# Side-chain changes in a nanobody modelled against a HipA N-terminal subdomain protein

The target was a HipA N-terminal subdomain 1 domain-containing protein from Bacillales. Its site combined a patch of strands and neighbouring loops with a helix and the C-terminal segment.

Target sequence: MRMKPFELWLIWQNVETRQHYHVGRLLLEDGIYTFSYATNGYRRKLAEAMDNGYRPHLAFPDTNKTYTSRNLFGPFARRLPDSRRPDYPSVLRELGLSSDCTEIDILRATGGILATDSYEFVSPILVKN

Starting nanobody (VHH) sequence: EVQLVESGGGLVQPGGSLRLSCAASGRTSGIRVVGWFRQAPGKGRELVASIFTSPNFPYYPDSVEGRFTISRDNAKRMVYLQMNSLRAEDTAVYYCAASALLPGGTEKVYWGQGTQVTVSS

Here is the predicted structure of the unmutated complex.
């Protein structure tokens, strides 16, 4: 294929130890989102995270399944700024995004961080080179 | 643009240690991940260590796990690679690299000039 998929890693932090874990992977390819847990190995991946207090996300309870959707999964979409807020154009401008950006562009730029959990999305571009 | 300058390379005996430094300058606010790569003569570049600027999440391939440590000092715009228990096969030119998210949503990778590490008995 001539185009590479858009890929983000889902990172979870144990807030007591401050250790980060690569628990999952979000991929957009040919208009289809996929999500899967990072089960390839132990160190700093899903298995170690679960040994250290991590529980799978309620929307993705099967750790061996590859989840698919034509739309960004709801639990991740809810991490984006509300497009109805009056200052939404300024929010995009501060992120360095154009008005025609996509949801996954916003997710990459913001990390999808919420005050209520310790998840963060990151781009693995250097790691996968 | 982002400029990266490595320092700290040199000659060391097997089992020795070196600390590499990478100074970042320019428009560094968009940098999302910084890494160290190495290239031995006649071989391709390979990742040695990387660290995201948020979260603080280091990553290492198996060949250096436990021996090398990446760290960063955001206030000084510095990234470090502490290399311990060096072996002859660690001999290479070491490059600092950074990925930045540019205005418009494009990711771009920047490279430093390289610093030579030679492990010789």
């Amino acid at each position: 294929m001539r185009m590479k998929p858009f890929e983000l890693w889902l990172i979870w932090q144990n807030v007591e130890t401050r250790q980060h874990y690569h628990v999952g992977r979000l991929l957009l390819e040919d208009g289809i989102y996929t999500f899967s847990y990072a089960t390839n190995g132990y160190r700093r991946k899903l298995a170690e995270a679960m040994d250290n207090g991590y529980r799978p996300h309620l929307a993705f309870p099967d750790t061996n399944k590859t989840y698919t959707s034509r739309n960004l999964f709801g639990p991740f979409a809810r991490r984006l700024p509300d497009s109805r807020r009056p200052d939404y154009p300024s929010v995009l401008r501060e992120l360095g995004l154009s008005s025609d950006c996509t949801e996954i562009d916003i997710l990459r730029a913001t990390g999808g961080i919420l005050a209520t959990d310790s998840y963060e999305f990151v781009s693995p571009i250097l790691v996968k080179n | 643009e982002v400029q990266l300058v490595e320092s700290g390379g040199g000659l060391v005996q097997p089992g020795g240690s070196l600390r590499l430094s990478c100074a970042a300058s320019g428009r560094t606010s968009g940098i999302r991940v910084v890494g160290w790569f190495r290239q031995a003569p006649g071989k391709g570049r390979e990742l040695v260590a990387s660290i995201f600027t948020s979260p603080n999440f280091p990553y290492y391939p198996d060949s250096v796990e436990g021996r090398f440590t990446i760290s960063r000092d955001n206030a000084k715009r510095m990234v470090y690679l502490q290399m311990n228990s060096l072996r002859a096969e660690d001999t290479a030119v070491y490059y600092c690299a950074a990925s930045a998210l540019l205005p418009g949503g494009t990711e771009k990778v920047y490279w430093g000039q390289g610093t030579q590490v030679t492990v010789s008995s």

Residues are numbered sequentially along each chain, without an antibody numbering scheme. In the starting model, the binder's CDR2 lay across target strand residues W9, I11, H20, Y21, H22, E120 and V122. CDR1 and CDR3 met the target helix at R108 and A109 and, together with the framework, enclosed the target's C-terminal stretch around L126.

All structures and outcomes described here were computed, and none was confirmed by experiment. Each variant was made from the best design so far and compared with it, and its changes were carried forward only where stated.

## 1. F52→T

The CDR2 change F52→T was predicted to weaken binding greatly. The phenylalanine ring had rested against target V122, S123 and P124, where a strand leads into the C-terminal segment. The variant could not be placed reliably on the target, but threonine was plausibly too short and polar to cover that surface.

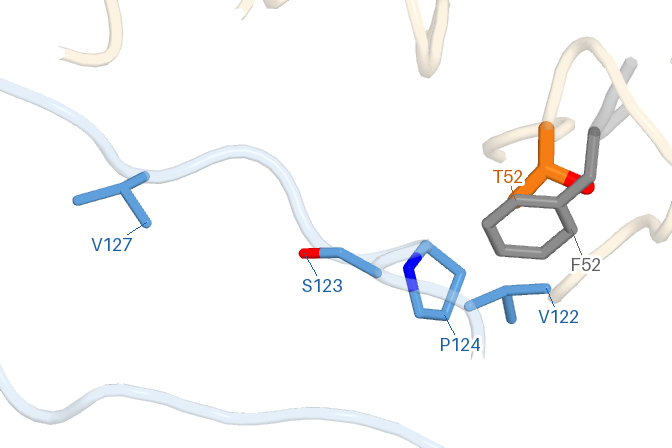
Binder F52→T beside target V122, S123, P124 and V127, with the old side chain in gray, the new one in orange and target residues in blue. Here and below, any dashes link polar atoms that lie close in one sampled model; only those that persist from model to model count as bonds in the text.

## 2. F57→I

With F57→I, also in CDR2, the design underperformed by a wide margin in silico. Binder F57 had spanned target I11, H20, Y21, H22 and R44, whereas the isoleucine variant gave no dependable arrangement. A shorter side chain that branches next to the backbone may have been unable to reach across so broad a patch.

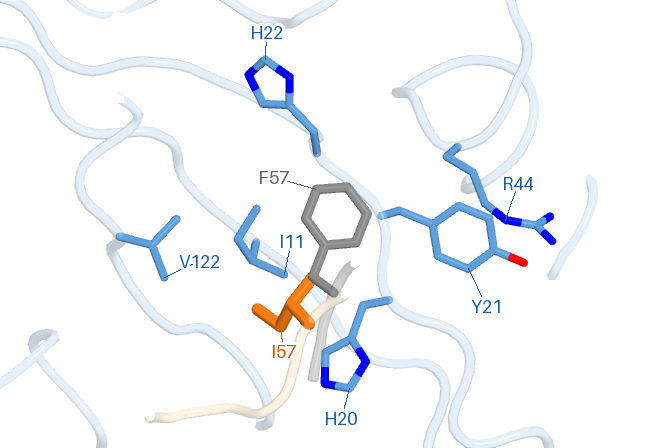
Binder F57→I with target I11, H20, Y21, H22 and R44.

## 3. P55→H

P55→H in CDR2 brought a large loss in predicted binding. Proline had fitted against target I11, H20, E120 and V122 on the strand surface. The bulkier, more polar imidazole may have suited this partly hydrophobic spot poorly, although the new complex was too uncertain to show it.

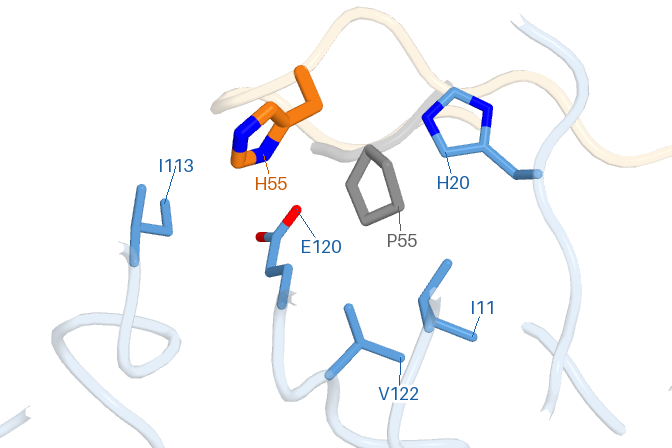
Binder P55→H near target I11, H20, E120 and V122.

## 4. S50→D

The variant carrying S50→D in CDR2 strongly underperformed in silico. Serine had only grazed target V127, and no trustworthy contacts could be assigned to aspartate. Since there was little contact to lose, the likelier cost was a charge stripped of water beside a hydrophobic side chain.

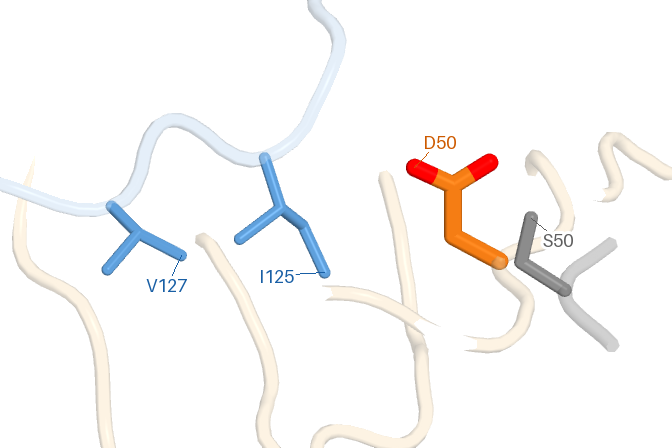
Binder S50→D beside target I125 and V127.

## 5. F57→L

F57→L was predicted to weaken binding. Leucine kept the CDR2 contacts with target H20, H22 and R44 but lost I11 and Y21, suggesting that it covered the patch incompletely. Elsewhere, binder F52 gained target W9 and binder A97 gained target L126, while binder R32 and P55 lost their packing against target A109 and E120, respectively.

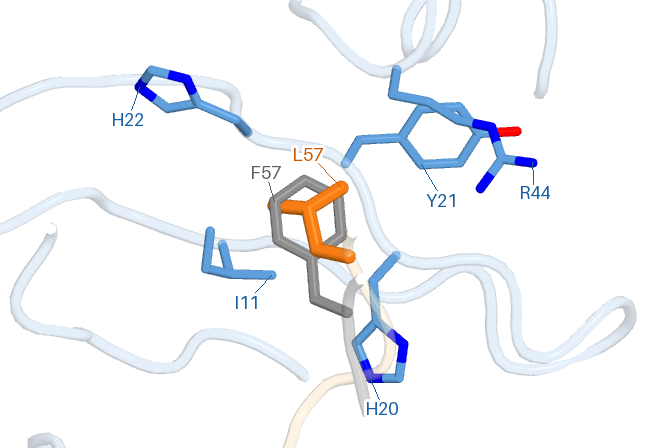
Binder F57→L with target I11, H20, Y21, H22 and R44.

## 6. F57→P

Introducing F57→P sharply weakened predicted binding. It removed the ring that had lain over target I11, H20, Y21, H22 and R44, and left the binder's placement unresolved. Proline offers little reach and restricts the backbone, so it may have both uncovered the patch and distorted CDR2.

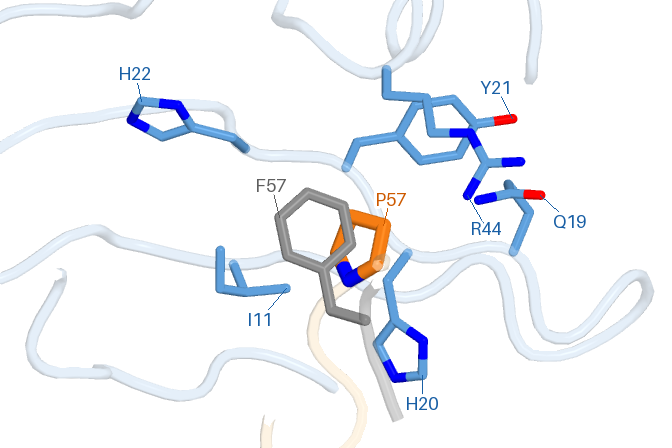
Binder F57→P, overlaid on the earlier design's pose, with target I11, H20, Y21, H22 and R44.

## 7. F52→L + Y59→Q

The paired CDR2 changes F52→L + Y59→Q underperformed severely in silico. Binder F52 had covered target V122 to P124, while binder Y59 had leaned on target W9 and V127. Loss of aromatic surface was a reasonable explanation, but no reliable complex emerged, and the effects of the two changes could not be separated.

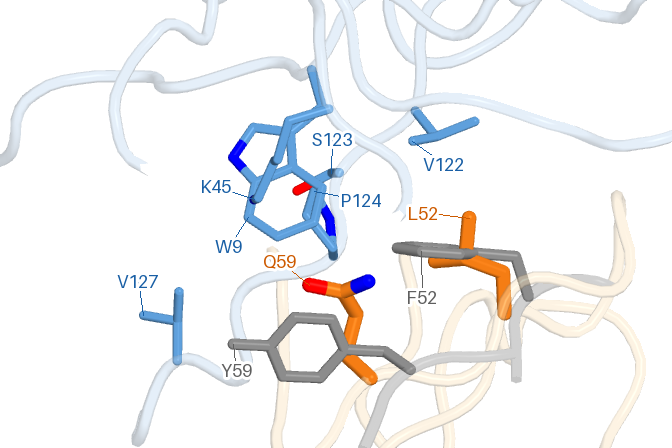
Binder F52→L + Y59→Q with target W9, V122, S123, P124 and V127.

## 8. S99→D

In CDR3, S99→D was predicted to weaken binding substantially. The small, neutral serine had sat against target L126. The position of the aspartate could not be established, but a carboxylate there would probably have been partly buried against leucine without a compensating partner.

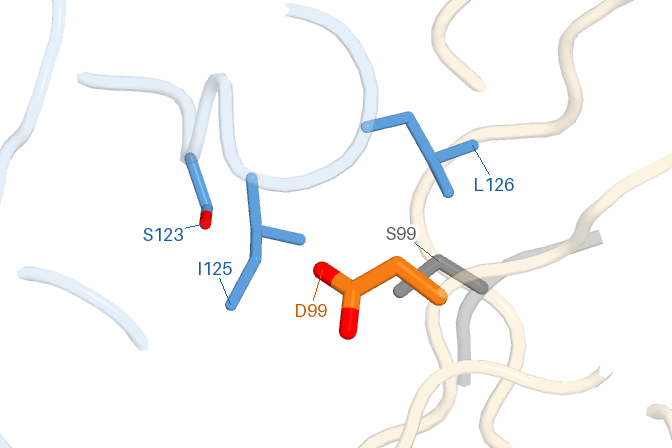
Binder S99→D near target S123, I125 and L126.

## 9. S99→L

S99→L left the design performing far below the best design so far in silico. Leucine might seem a natural partner for target L126, which the serine had touched, yet the variant found no convincing fit. Taken with the aspartate result, this suggested that space at this CDR3 position was limited, whatever the polarity.

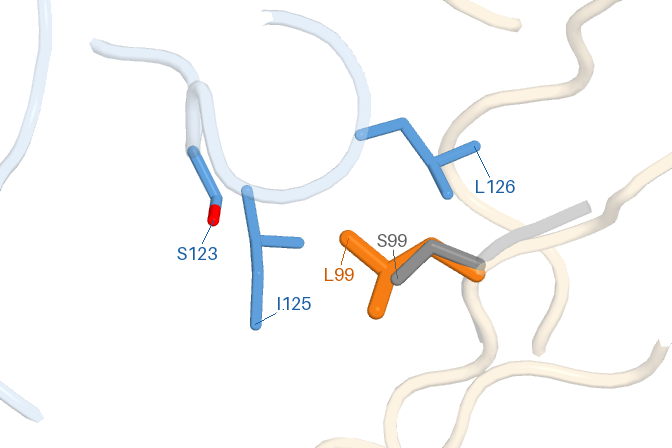
Binder S99→L near target S123, I125 and L126.

## 10. V109→S

Predicted binding fell steeply with V109→S in CDR3. Valine had joined binder V33, F37 and S99 in surrounding target L126. A smaller, polar serine probably removed part of that mostly hydrophobic enclosure, though the variant's own contacts remained uncertain.

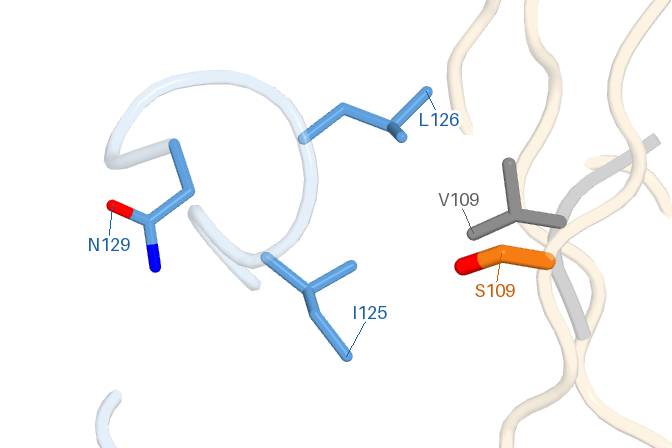
Binder V109→S with target I125, L126 and N129.

## 11. P55→K

The CDR2 variant P55→K underperformed in silico. Proline had touched target E120 as well as I11, H20 and V122, so lysine could in principle have formed a salt bridge, but no dependable model supported one. A long, charged side chain may have been a poor match for the nonpolar part of this surface.

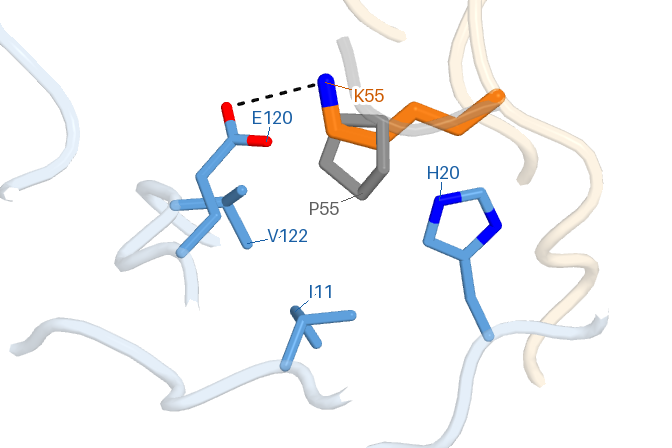
Binder P55→K beside target I11, H20, E120 and V122.

## 12. G104→S

G104→S in CDR3 left predicted binding essentially unchanged and was not retained. Glycine had formed a backbone-to-backbone hydrogen bond with target G96, whereas serine made no persistent contact. Binder R32 also lost its hydrogen bond to the backbone of target A109, so neither bond appeared essential in this setting.

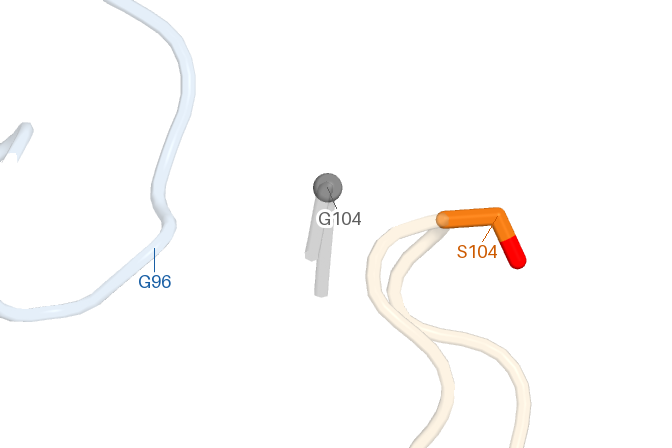
Binder G104→S next to target G96.

## 13. S54→G + A97→L

Together, S54→G + A97→L were predicted to weaken binding. Binder S54 in CDR2 had hydrogen-bonded to target E120, and binder A97 in CDR3 had only brushed target L126. Glycine removed the bonding hydroxyl and leucine may have crowded L126, but with the complex poorly defined and neither change tested alone, the cause remained open.

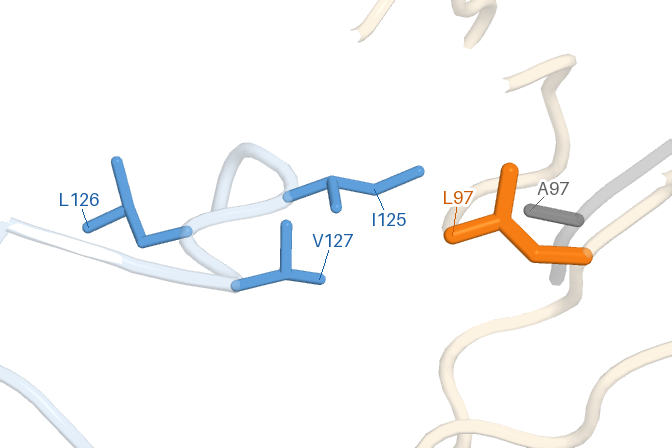
Binder A97→L with target I125, L126 and V127.

## 14. R32→Y

The CDR1 change R32→Y underperformed heavily in silico. Arginine had hydrogen-bonded to the backbone of target R108 and A109 and lain against A109. Tyrosine probably could not reproduce the way a flexible, positively charged side chain donates bonds to backbone carbonyls, although its own position was not resolved.

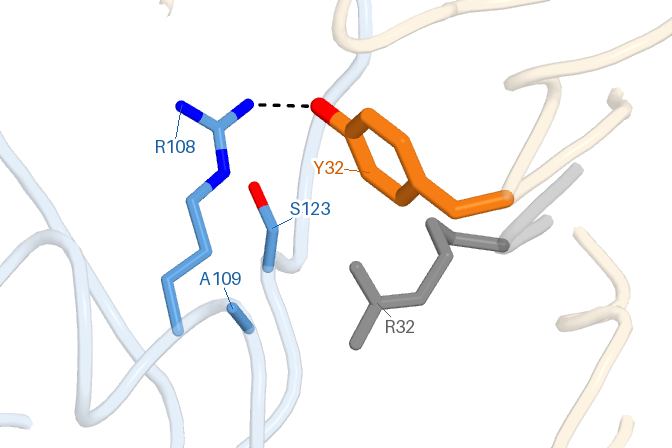
Binder R32→Y with target R108, A109 and S123.

## 15. P55→V + F57→M

The CDR2 combination P55→V + F57→M was predicted to strengthen binding and became the best design so far. Of proline's target partners, valine kept only H20, while methionine retained I11, H20, Y21 and H22 but lost R44. Binder F52 gained target W9, and binder R32 and E65 no longer packed against target A109 and R43, respectively.

These contacts, mostly losses, did not explain the improvement. Valine preserved a compact nonpolar side chain, and flexible methionine reached residues that leucine had missed, but neither change could be credited alone.

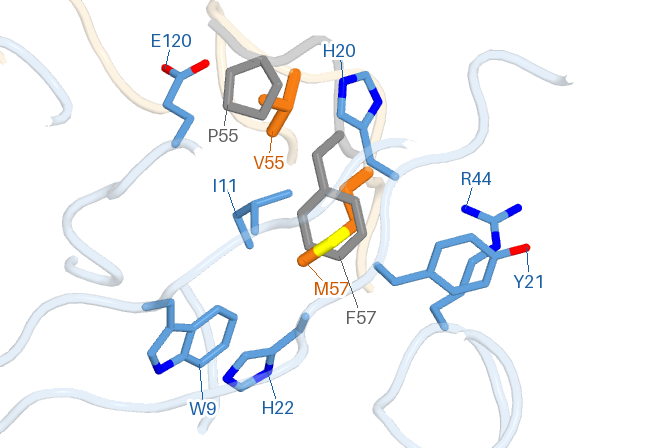
Binder P55→V + F57→M with target W9, I11, H20, Y21, H22, R44 and E120.

## 16. M57→Y

M57→Y outperformed the best design so far in silico and was carried forward alongside V55. Tyrosine kept target Y21 and H22, gave up I11 and H20, and reached W9, Y42 and R44. Binder V55 picked up target I11, while binder S99 lost contact with target L126. A broad ring with a polar tip probably suited this mixture of aromatic and charged residues, bridging the strands and the adjacent loop.

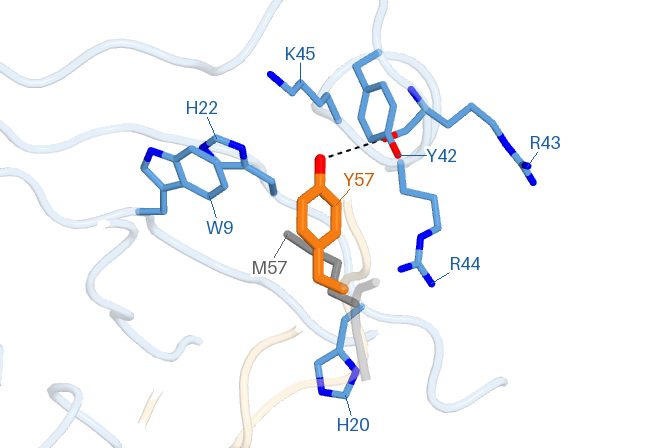
Binder M57→Y among target W9, H20, H22, Y42 and R44.

## 17. V33→E

The CDR1 change V33→E was predicted to strengthen binding greatly and was retained. Valine had simply rested against target L126. Glutamate kept that contact, extended to target P124 and hydrogen-bonded to the backbone of target I125 and L126. Binder S99 also gained target I125 and L126, and binder V55 gained target E120.

Backbone NH groups at the start of a helix often lack partners, and the carboxylate probably capped them while its methylene groups preserved nonpolar packing. Such partners could explain why an acid was favored here but not at binder positions 50 or 99.

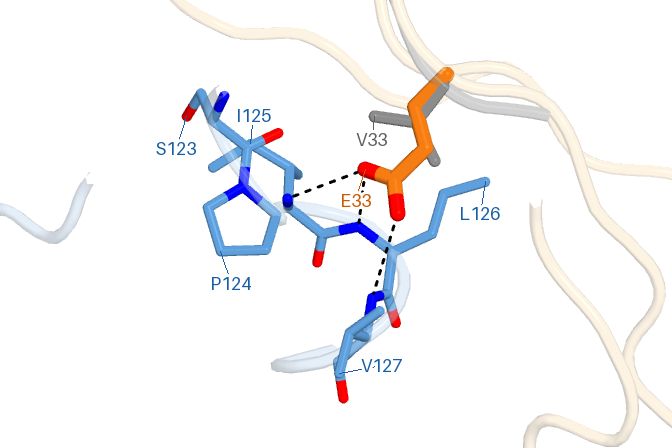
Binder V33→E with target S123, P124, I125, L126 and V127.

## The final design and the target's preferences

The best design overall carried V33→E + P55→V + F57→Y and far outperformed the starting nanobody in silico, with a confidently modelled interface.

Final sequence: EVQLVESGGGLVQPGGSLRLSCAASGRTSGIREVGWFRQAPGKGRELVASIFTSVNYPYYPDSVEGRFTISRDNAKRMVYLQMNSLRAEDTAVYYCAASALLPGGTEKVYWGQGTQVTVSS

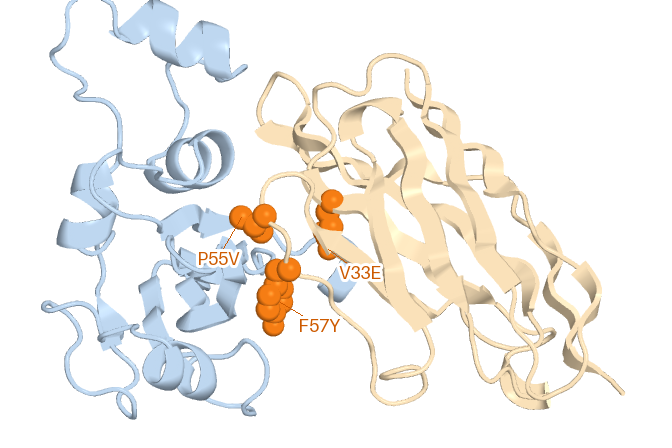
The whole final complex, with the target in pale blue, the binder in pale orange and the side chains that differ from the start as orange spheres.

At the target's C-terminal helix, the predictions favored a binder that satisfied the backbone while covering the hydrophobic side chains. Binder E33 supplied the hydrogen bonds and the largest gain. Binder F37, A97, S99 and V109 surrounded target L126, with a small neutral residue preferred at 99 and a hydrophobic one at 109, while binder L47 and Y59 covered target V127. At the helix bearing target R108 and A109, arginine was preferred to tyrosine at binder position 32. Binder L101 and E107 added packing and a salt bridge there, though neither was varied.

Across the target's strands, the predictions favored a CDR2 with an aromatic ring at 52, a compact nonpolar residue at 55 and a far-reaching side chain at 57, best of all tyrosine, which in the final model touched target W9, H20, Y21, H22 and R44. Binder position 104 tolerated serine without benefit. The choices to avoid in the binder, on these predictions, were threonine at 52, histidine or lysine at 55, proline or branched aliphatic residues at 57, aspartate at 50 or 99, added bulk at 99 and a small polar residue at 109.